Editing a nanobody against a PilT domain protein

The surface our binder covers is a patch of helices and neighbouring loops on a PilT protein domain protein from Methanomicrobiales. The helices mix charged and hydrophobic side chains, while the loops offer polar groups and exposed backbone.

The target sequence: MFNTSIITNIEFLGWSGHTETGYRKAVEFMSYSRIFSLNKEISEITIDLRRKYKIKLPDAVIAATAINYDLNLITRNEGDFNNIHGLEIYNPFI

The starting binder, a nanobody: DVQLQASGGGSVQAGGSLRLSCVASQNISNIPRMGWYRQVPGSQRERVALIFNDLTHYAGSVEGRFTISRDNAKNSIYLQMNNLKPEDSAVYYCRAIDRRGYWGQGTQVTVSS

The two are predicted to dock like this:
């Protein structure tokens, strides 16, 4: 079981390029994860990040979720997050 | 690397108070994320308080009783623990996170009924 933001779930399952079979497999894959919804605490952190950094809203929610629940952020796209202090990032491809 | 030293633990009766201190080896004014954690033997460490920039968040089991704060001039963070309960007995650790996480050594808190 792994931890994900509701933003990650929406972006992954909502990709318009899925075939019907691919979508069903993606849903099954996400069923093995814990999905963290947006709440007041995550919103507060998201607002703080958006005020301090030039970061898009989806990425700010992802980062805030990791901070709120004391998680490492796993990403291939370190460049989107590297400037954020207080965020632990793990890139398994380096 | 940031060195952290936690202190202020001890034994108290239920309903009592303690104040934990955590002193850092370097200036903490630019470290945005700090927290207090606790661990009962046989369990994982759990975060009880977070300070992220100007925001503070608490675990539900301690909200209203514990207060995290920091004093940048003293390179310190604190945990004020009021109305202590036996279930608050644990080893308490401070943590600081800039790009990496750093742990302090623990300080024991024992609350007797």
């Amino acid at each position: 079981m792994f931890n994900t933001s509701i933003i990650t779930n929406i972006e992954f399952l909502g990709w318009s390029g899925h075939t019907e079979t691919g979508y069903r497999k993606a849903v099954e894959f996400m069923s093995y994860s814990r999905i963290f919804s947006l709440n007041k605490e995550i919103s507060e952190i998201t607002i703080d990040l958006r005020r301090k950094y030039k970061i898009k809203l989806p990425d700010a929610v992802i980062a805030a979720t990791a901070i709120n629940y004391d998680l490492n952020l796993i990403t291939r796209n370190e460049g989107d997050f590297n400037n954020i202090h207080g965020l632990e990032i793990y890139n398994p491809f380096i | 690397d940031v060195q952290l030293q936690a202190s202020g633990g001890g034994s108290v009766q239920a309903g009592g108070s303690l104040r934990l201190s955590c002193v850092a080896s370097q200036n903490i004014s630019n470290i945005p994320r700090m927290g207090w954690y606790r661990q009962v033997p046989g369990s994982q460490r759990e975060r009880v308080a977070l300070i992220f920039n100007d925001l503070t968040h608490y675990a539900g089991s301690v909200e209203g009783r514990f207060t995290i704060s920091r004093d940048n001039a003293k390179n310190s963070i604190y945990l004020q623990m009021n109305n202590l309960k036996p279930e608050d007995s644990a080893v308490y650790y401070c943590r600081a996170i800039d790009r990496r996480g750093y742990w302090g050594q623990g300080t024991q808190v024992t609350v007797s009924s």

Numbering runs sequentially along each chain, not by an antibody scheme. All structures, and all judgements of whether binding rises, falls or holds, are computed rather than measured. Edits are always in the binder, and each design is compared with the reference, the best so far.

Where does D98→N + R99→G + G101→T belong: stronger binder, weaker binder or no change?

Result: a weaker binder, by prediction. In CDR3, D98 hydrogen-bonds to target H85 and pairs backbones with target G86 and L87, whereas N98 only grazes H85. G99 trades a bond to target N82 for one to H85, and T101 loses the backbone bond to target E88. The loop's fit probably suffers overall.

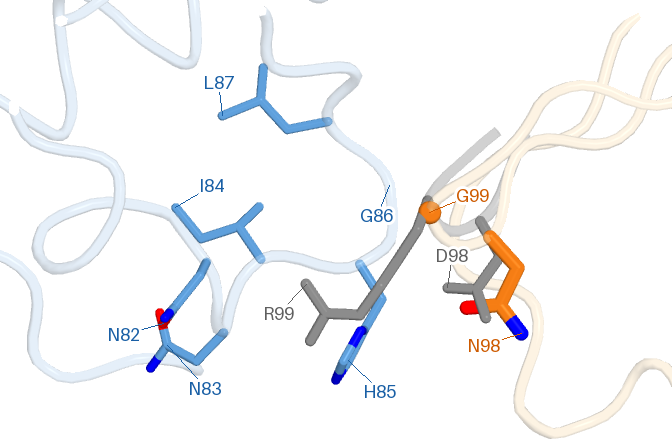
D98→N and R99→G beside target N82 and H85 to L87, with old side chains gray, new ones orange and target residues blue. Throughout, dashed lines are the polar contacts of just the one model drawn; a bond that most other predictions lack is treated as absent in the text.

What is the net effect of R33→N + H57→F + R99→G?

Result: a large predicted loss in binding. No reliable pose emerges, so the new contacts are unknown. The edits remove CDR1's salt bridge from R33 to target D70 and CDR2's hydrogen bonds from H57 to target E44 and N68, but we cannot single out a cause.

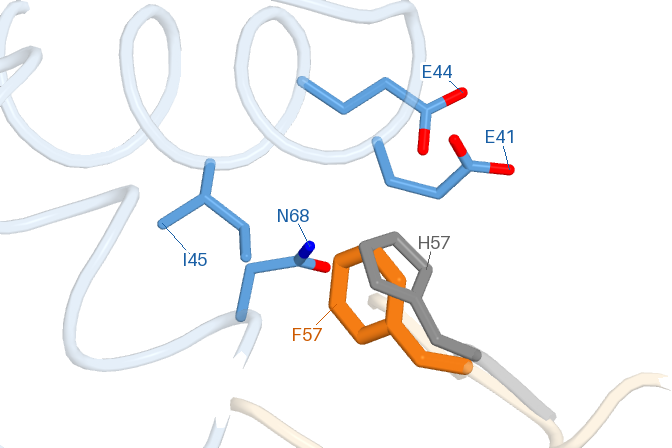
H57→F, overlaid on the reference pose, near target E41, E44, I45 and N68.

What's the verdict on N53→L?

Result: very unfavourable, with much weaker predicted binding and no dependable pose. N53 in CDR2 hydrogen-bonds to target D48 and rests against target K52. Leucine cannot make that bond and probably suits such charged neighbours poorly.

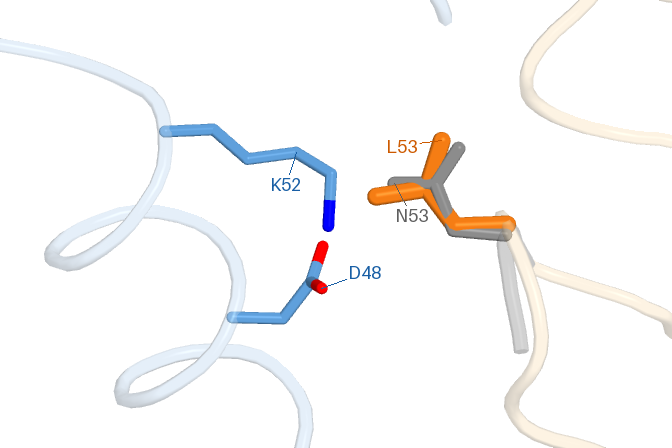
N53→L, overlaid on the reference pose, beside target D48 and K52.

Does the R33→F + D98→W variant hold the target more tightly?

Result: seemingly not; its modelled grip loosens greatly, and its placement is uncertain. Bulky aromatics replace the partners of target D70 and H85, so crowding or lost polar bonds could be responsible.

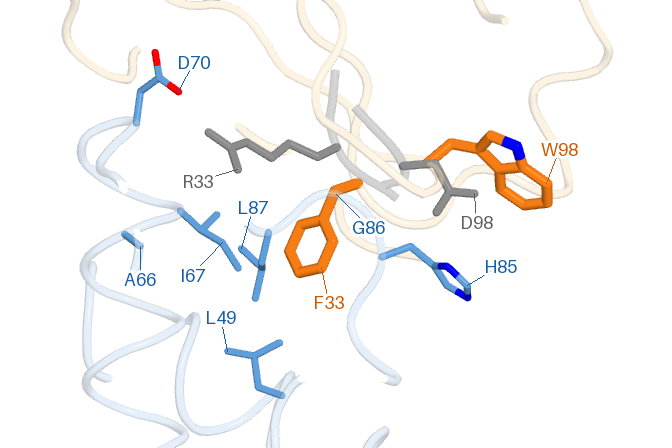
R33→F and D98→W near target I67, D70, H85 and G86.

Would L55→S + D98→R + G101→S help or hurt?

Result: hurt badly, the prediction says, with no convincing pose. Serine offers less surface than L55, which lies against target E44 and I45, while arginine reverses the charge beside target H85. Either might contribute.

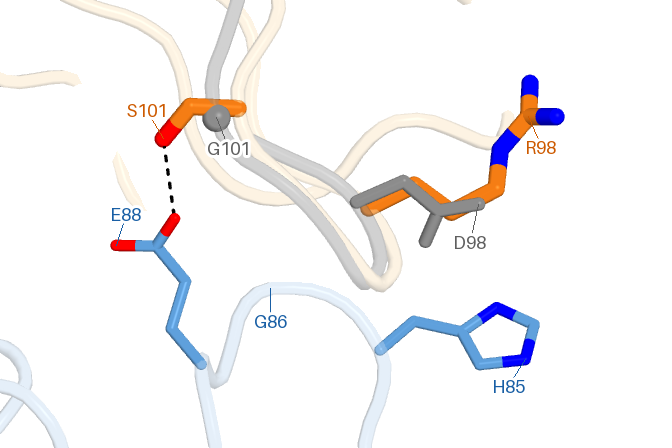
D98→R and G101→S near target H85, G86 and E88.

Does P32→I + G101→N reduce affinity?

Result: yes, predicted affinity falls sharply, and the binder finds no settled position. P32 in CDR1 sits against target H85 and G86, and G101 bonds to target E88 through its backbone. Proline and glycine both shape loops, so the loops may be disturbed.

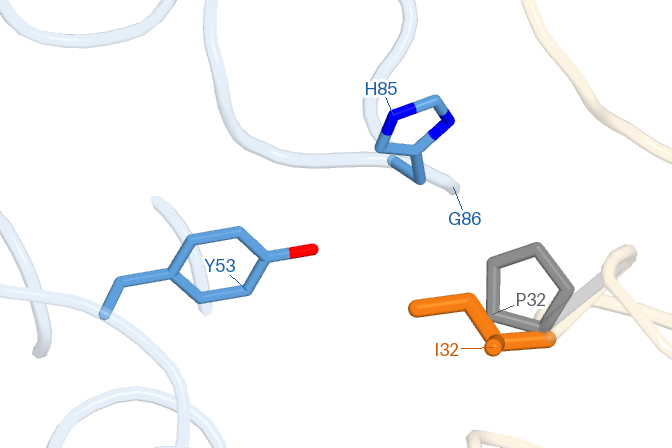
P32→I, overlaid on the reference pose, near target Y53, H85 and G86.

Is L55→Y + R95→H + R100→T stronger, weaker or unchanged?

Result: predicted to be weaker, in a different pose. Y55 touches target I45, L49 and I67 and hydrogen-bonds to target D48. But H95 loses arginine's salt bridges to target D70 and E88, and T100 makes no lasting contact. The lost charge pairs plausibly outweigh the new packing.

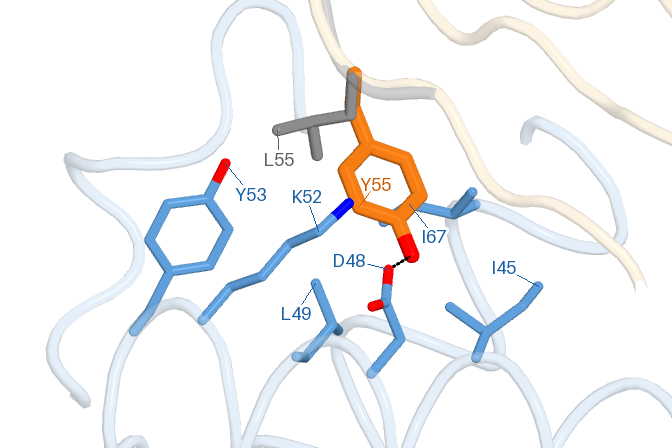
L55→Y near target I45, D48, L49 and I67, with the old binder overlaid on the new pose.

What net effect follows from R33→V + I97→G?

Result: a net loss in computed binding. V33 keeps contact with target I67 but not the salt bridge to target D70, and G97 gives up packing against target G86 and E88. The binder shifts, and its framework Y37 also leaves D70. Shrinking both side chains may leave it undersupported.

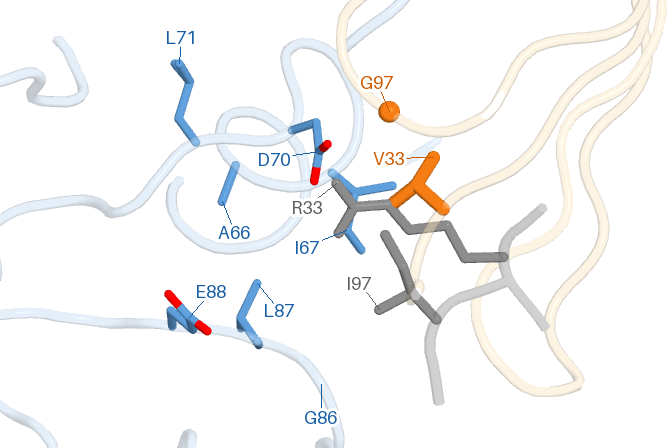
R33→V and I97→G near target I67, D70, G86 and E88.

How should we judge P32→D + G101→E?

Result: strongly unfavourable for predicted binding, with no trustworthy pose. Both edits add negative charge, and position 101 lies by target E88, so repulsion is a reasonable guess.

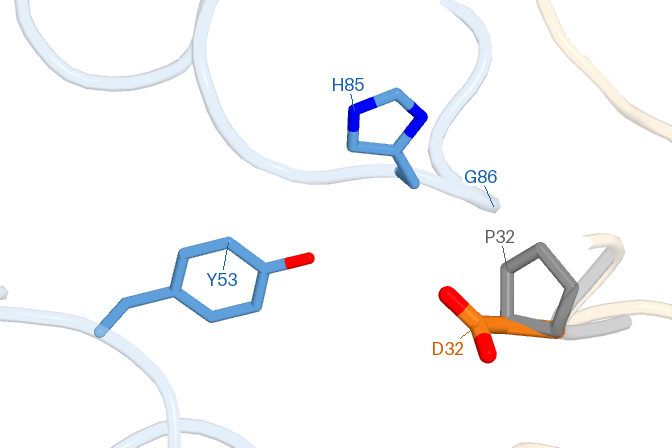
P32→D, overlaid on the reference pose, near target Y53, H85 and G86.

Does L55→R + D98→G + G101→S tighten the hold?

Result: seemingly not; the predicted hold is far looser and the pose unresolved. Arginine might pair with nearby acids, but it replaces a leucine covering target I45, and glycine removes the side chain that bonds to target H85.

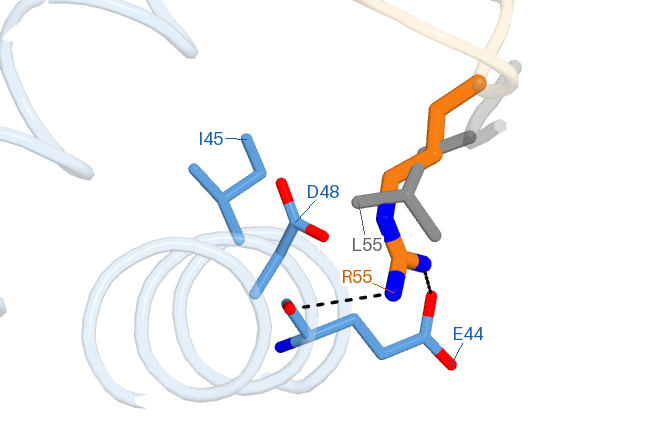
L55→R beside target E44, I45 and D48.

Would F52→V help or hurt the interaction?

Result: hurt a great deal, by prediction, leaving no credible pose. The ring of F52 in CDR2 covers a hydrophobic cluster, target I45, L49 and I67. Valine is probably too small to span it.

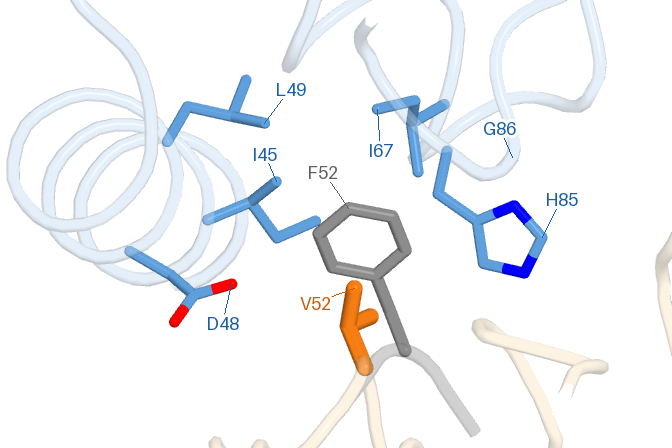
F52→V facing target I45, L49 and I67.

Does P32→Q + I97→T + G101→K lower affinity?

Result: no, predicted affinity rises. Proline only packed, but Q32 also hydrogen-bonds to target Y53 and the backbone of target N83, H85 and G86. T97 stays against G86 and exchanges target E88 for L87. K101 forms a salt bridge with target D70 and a hydrogen bond with target N72. Long polar side chains seem to suit these loops, though the credit cannot be divided. This design becomes the reference.

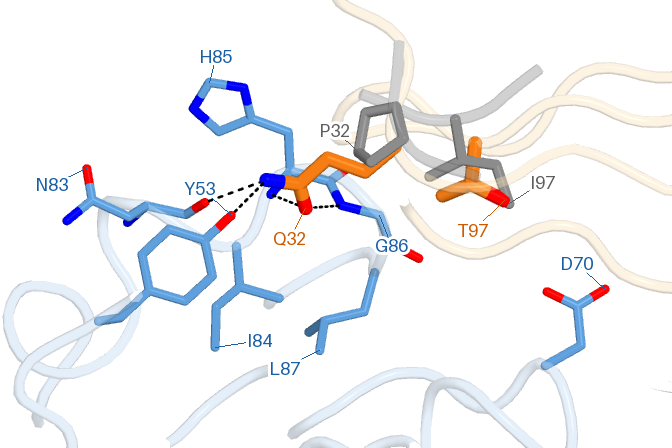
P32→Q and I97→T near target Y53 and N83 to L87.

Which bin takes M34→L + H57→F: stronger, weaker or no change?

Result: a stronger predicted binder. F57 swaps histidine's hydrogen bond to target E44 for packing there, and still lies against target E41 and I45. Its ring may cover this helix better. Position 34 makes no lasting target contact either way, though it could act indirectly. Both edits join the reference.

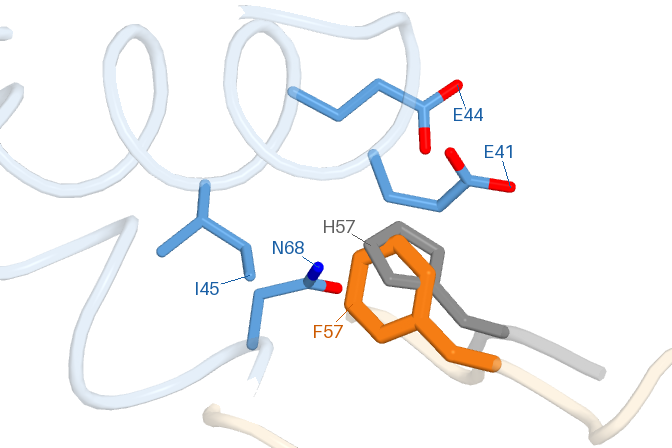
H57→F beside target E41, E44 and I45.

What is the net effect of altering the reference with F52→L?

Result: a large loss in modelled binding, with no reliable pose. Leucine, like valine, is hydrophobic, so target I45, L49 and I67 apparently need the ring's size or flat shape as well.

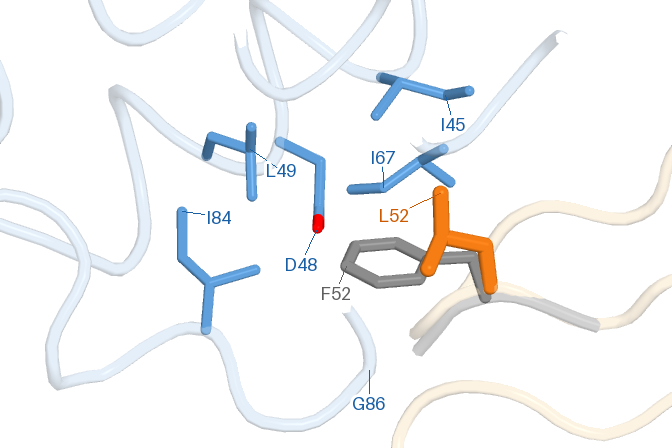
F52→L, overlaid on the reference pose, facing target I45, L49 and I67.

And the verdict on R100→H?

Result: neutral, with predicted binding about the same. Either side chain merely brushes target E88, so little seems to be at stake. The reference keeps arginine.

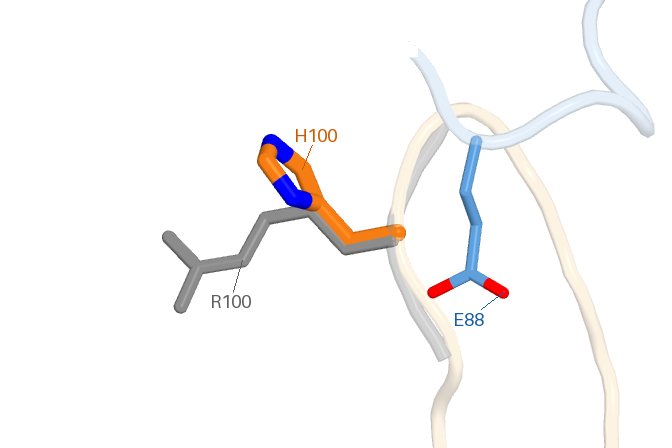
R100→H near target E88.

Does the N53→T + T97→I + R100→T variant grip more tightly?

Result: seemingly not; the computed grip is much looser, with no clear pose. Threonine may be too short to replace N53's bond to target D48, which would echo the leucine result. Restoring isoleucine beside target G86 could also matter.

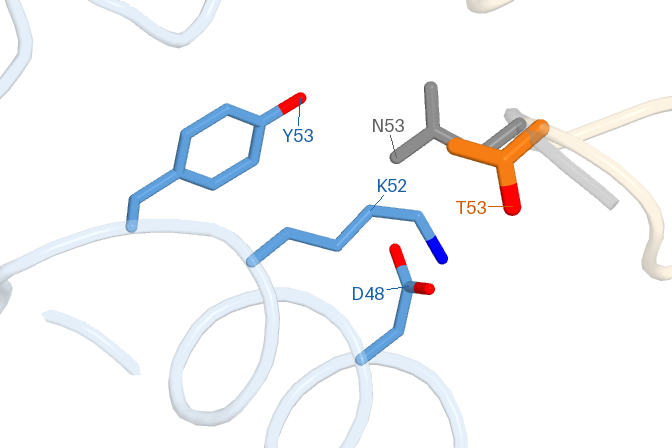
N53→T, overlaid on the reference pose, near target D48, K52 and Y53.

Would R33→N help or hurt?

Result: help, according to the prediction. Arginine's salt bridge to target D70 and contacts with target I67 go, while N33 hydrogen-bonds to the backbone of target G86. Binder T97 regains target L87, and binder K101 regains target N72. Perhaps the compact amide lets its neighbours settle. This edit earlier appeared in a much poorer design, with other edits and another reference, so context seems to matter. It now joins the reference.

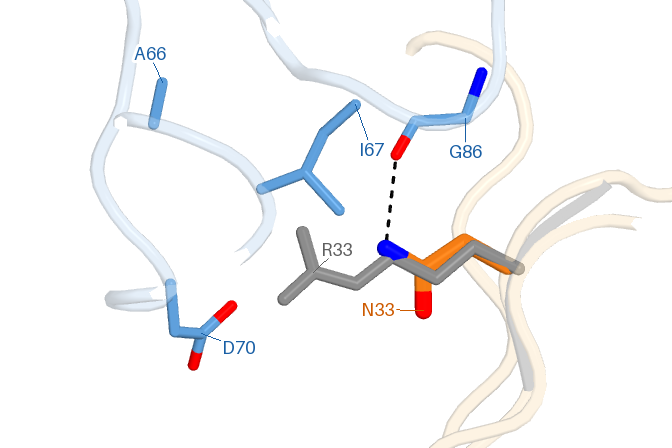
R33→N near target I67, D70 and G86.

Does N33→T + T97→S + R100→K reduce affinity?

Result: yes, predicted affinity drops steeply. T33 keeps the bond to target G86, and K100 still only skims target E88. S97 loses target L87 and binder N53 loses a bond to target Y53, while binder K101 gains contact with target D70. These modest changes do not explain so large a fall.

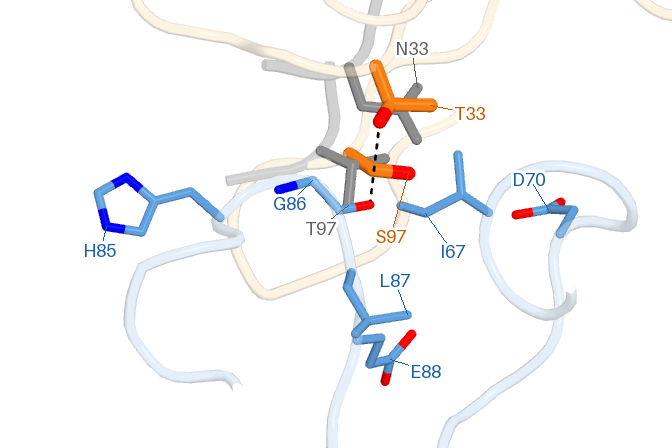
T97→S and N33→T near target G86, L87 and E88.

The best design overall carries P32→Q + R33→N + M34→L + H57→F + I97→T + G101→K. It is predicted to bind far better than the start, with a confidently modelled interface.

Its sequence: DVQLQASGGGSVQAGGSLRLSCVASQNISNIQNLGWYRQVPGSQRERVALIFNDLTFYAGSVEGRFTISRDNAKNSIYLQMNNLKPEDSAVYYCRATDRRKYWGQGTQVTVSS

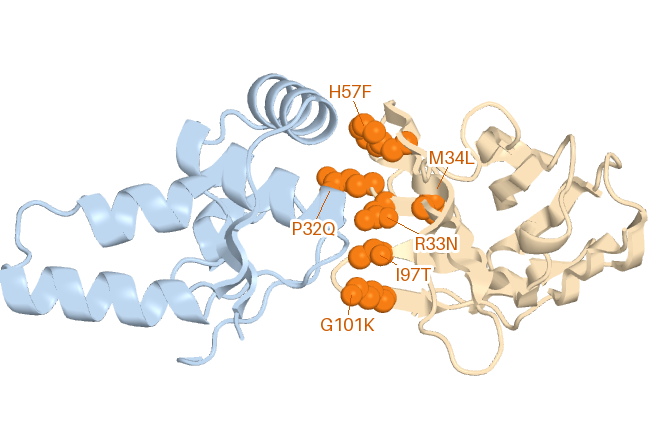
The final complex, with the target pale blue, the binder pale orange and the changed side chains as orange spheres.

So what does this target want? On its helices, the predictions favor an aromatic ring at binder position 52 over target I45, L49 and I67, flanked by binder L55 and F57. They favor asparagine at binder position 53, bonding to target D48 and Y53.

Along the target loop from N82 to L87, they favor hydrogen-bonding partners, namely binder Q32, N33, D98 and R99, with T97 packed alongside. Target D70 and E88 are met by positive charges from binder R95 and K101, and framework Y37 also bonds to D70.

The clearest things to avoid are a smaller aliphatic residue at binder position 52 and leucine at 53. Designs replacing D98, R95, R99 or L55, or adding acids at 32 and 101, also fare worse in prediction, although those edits never appear alone.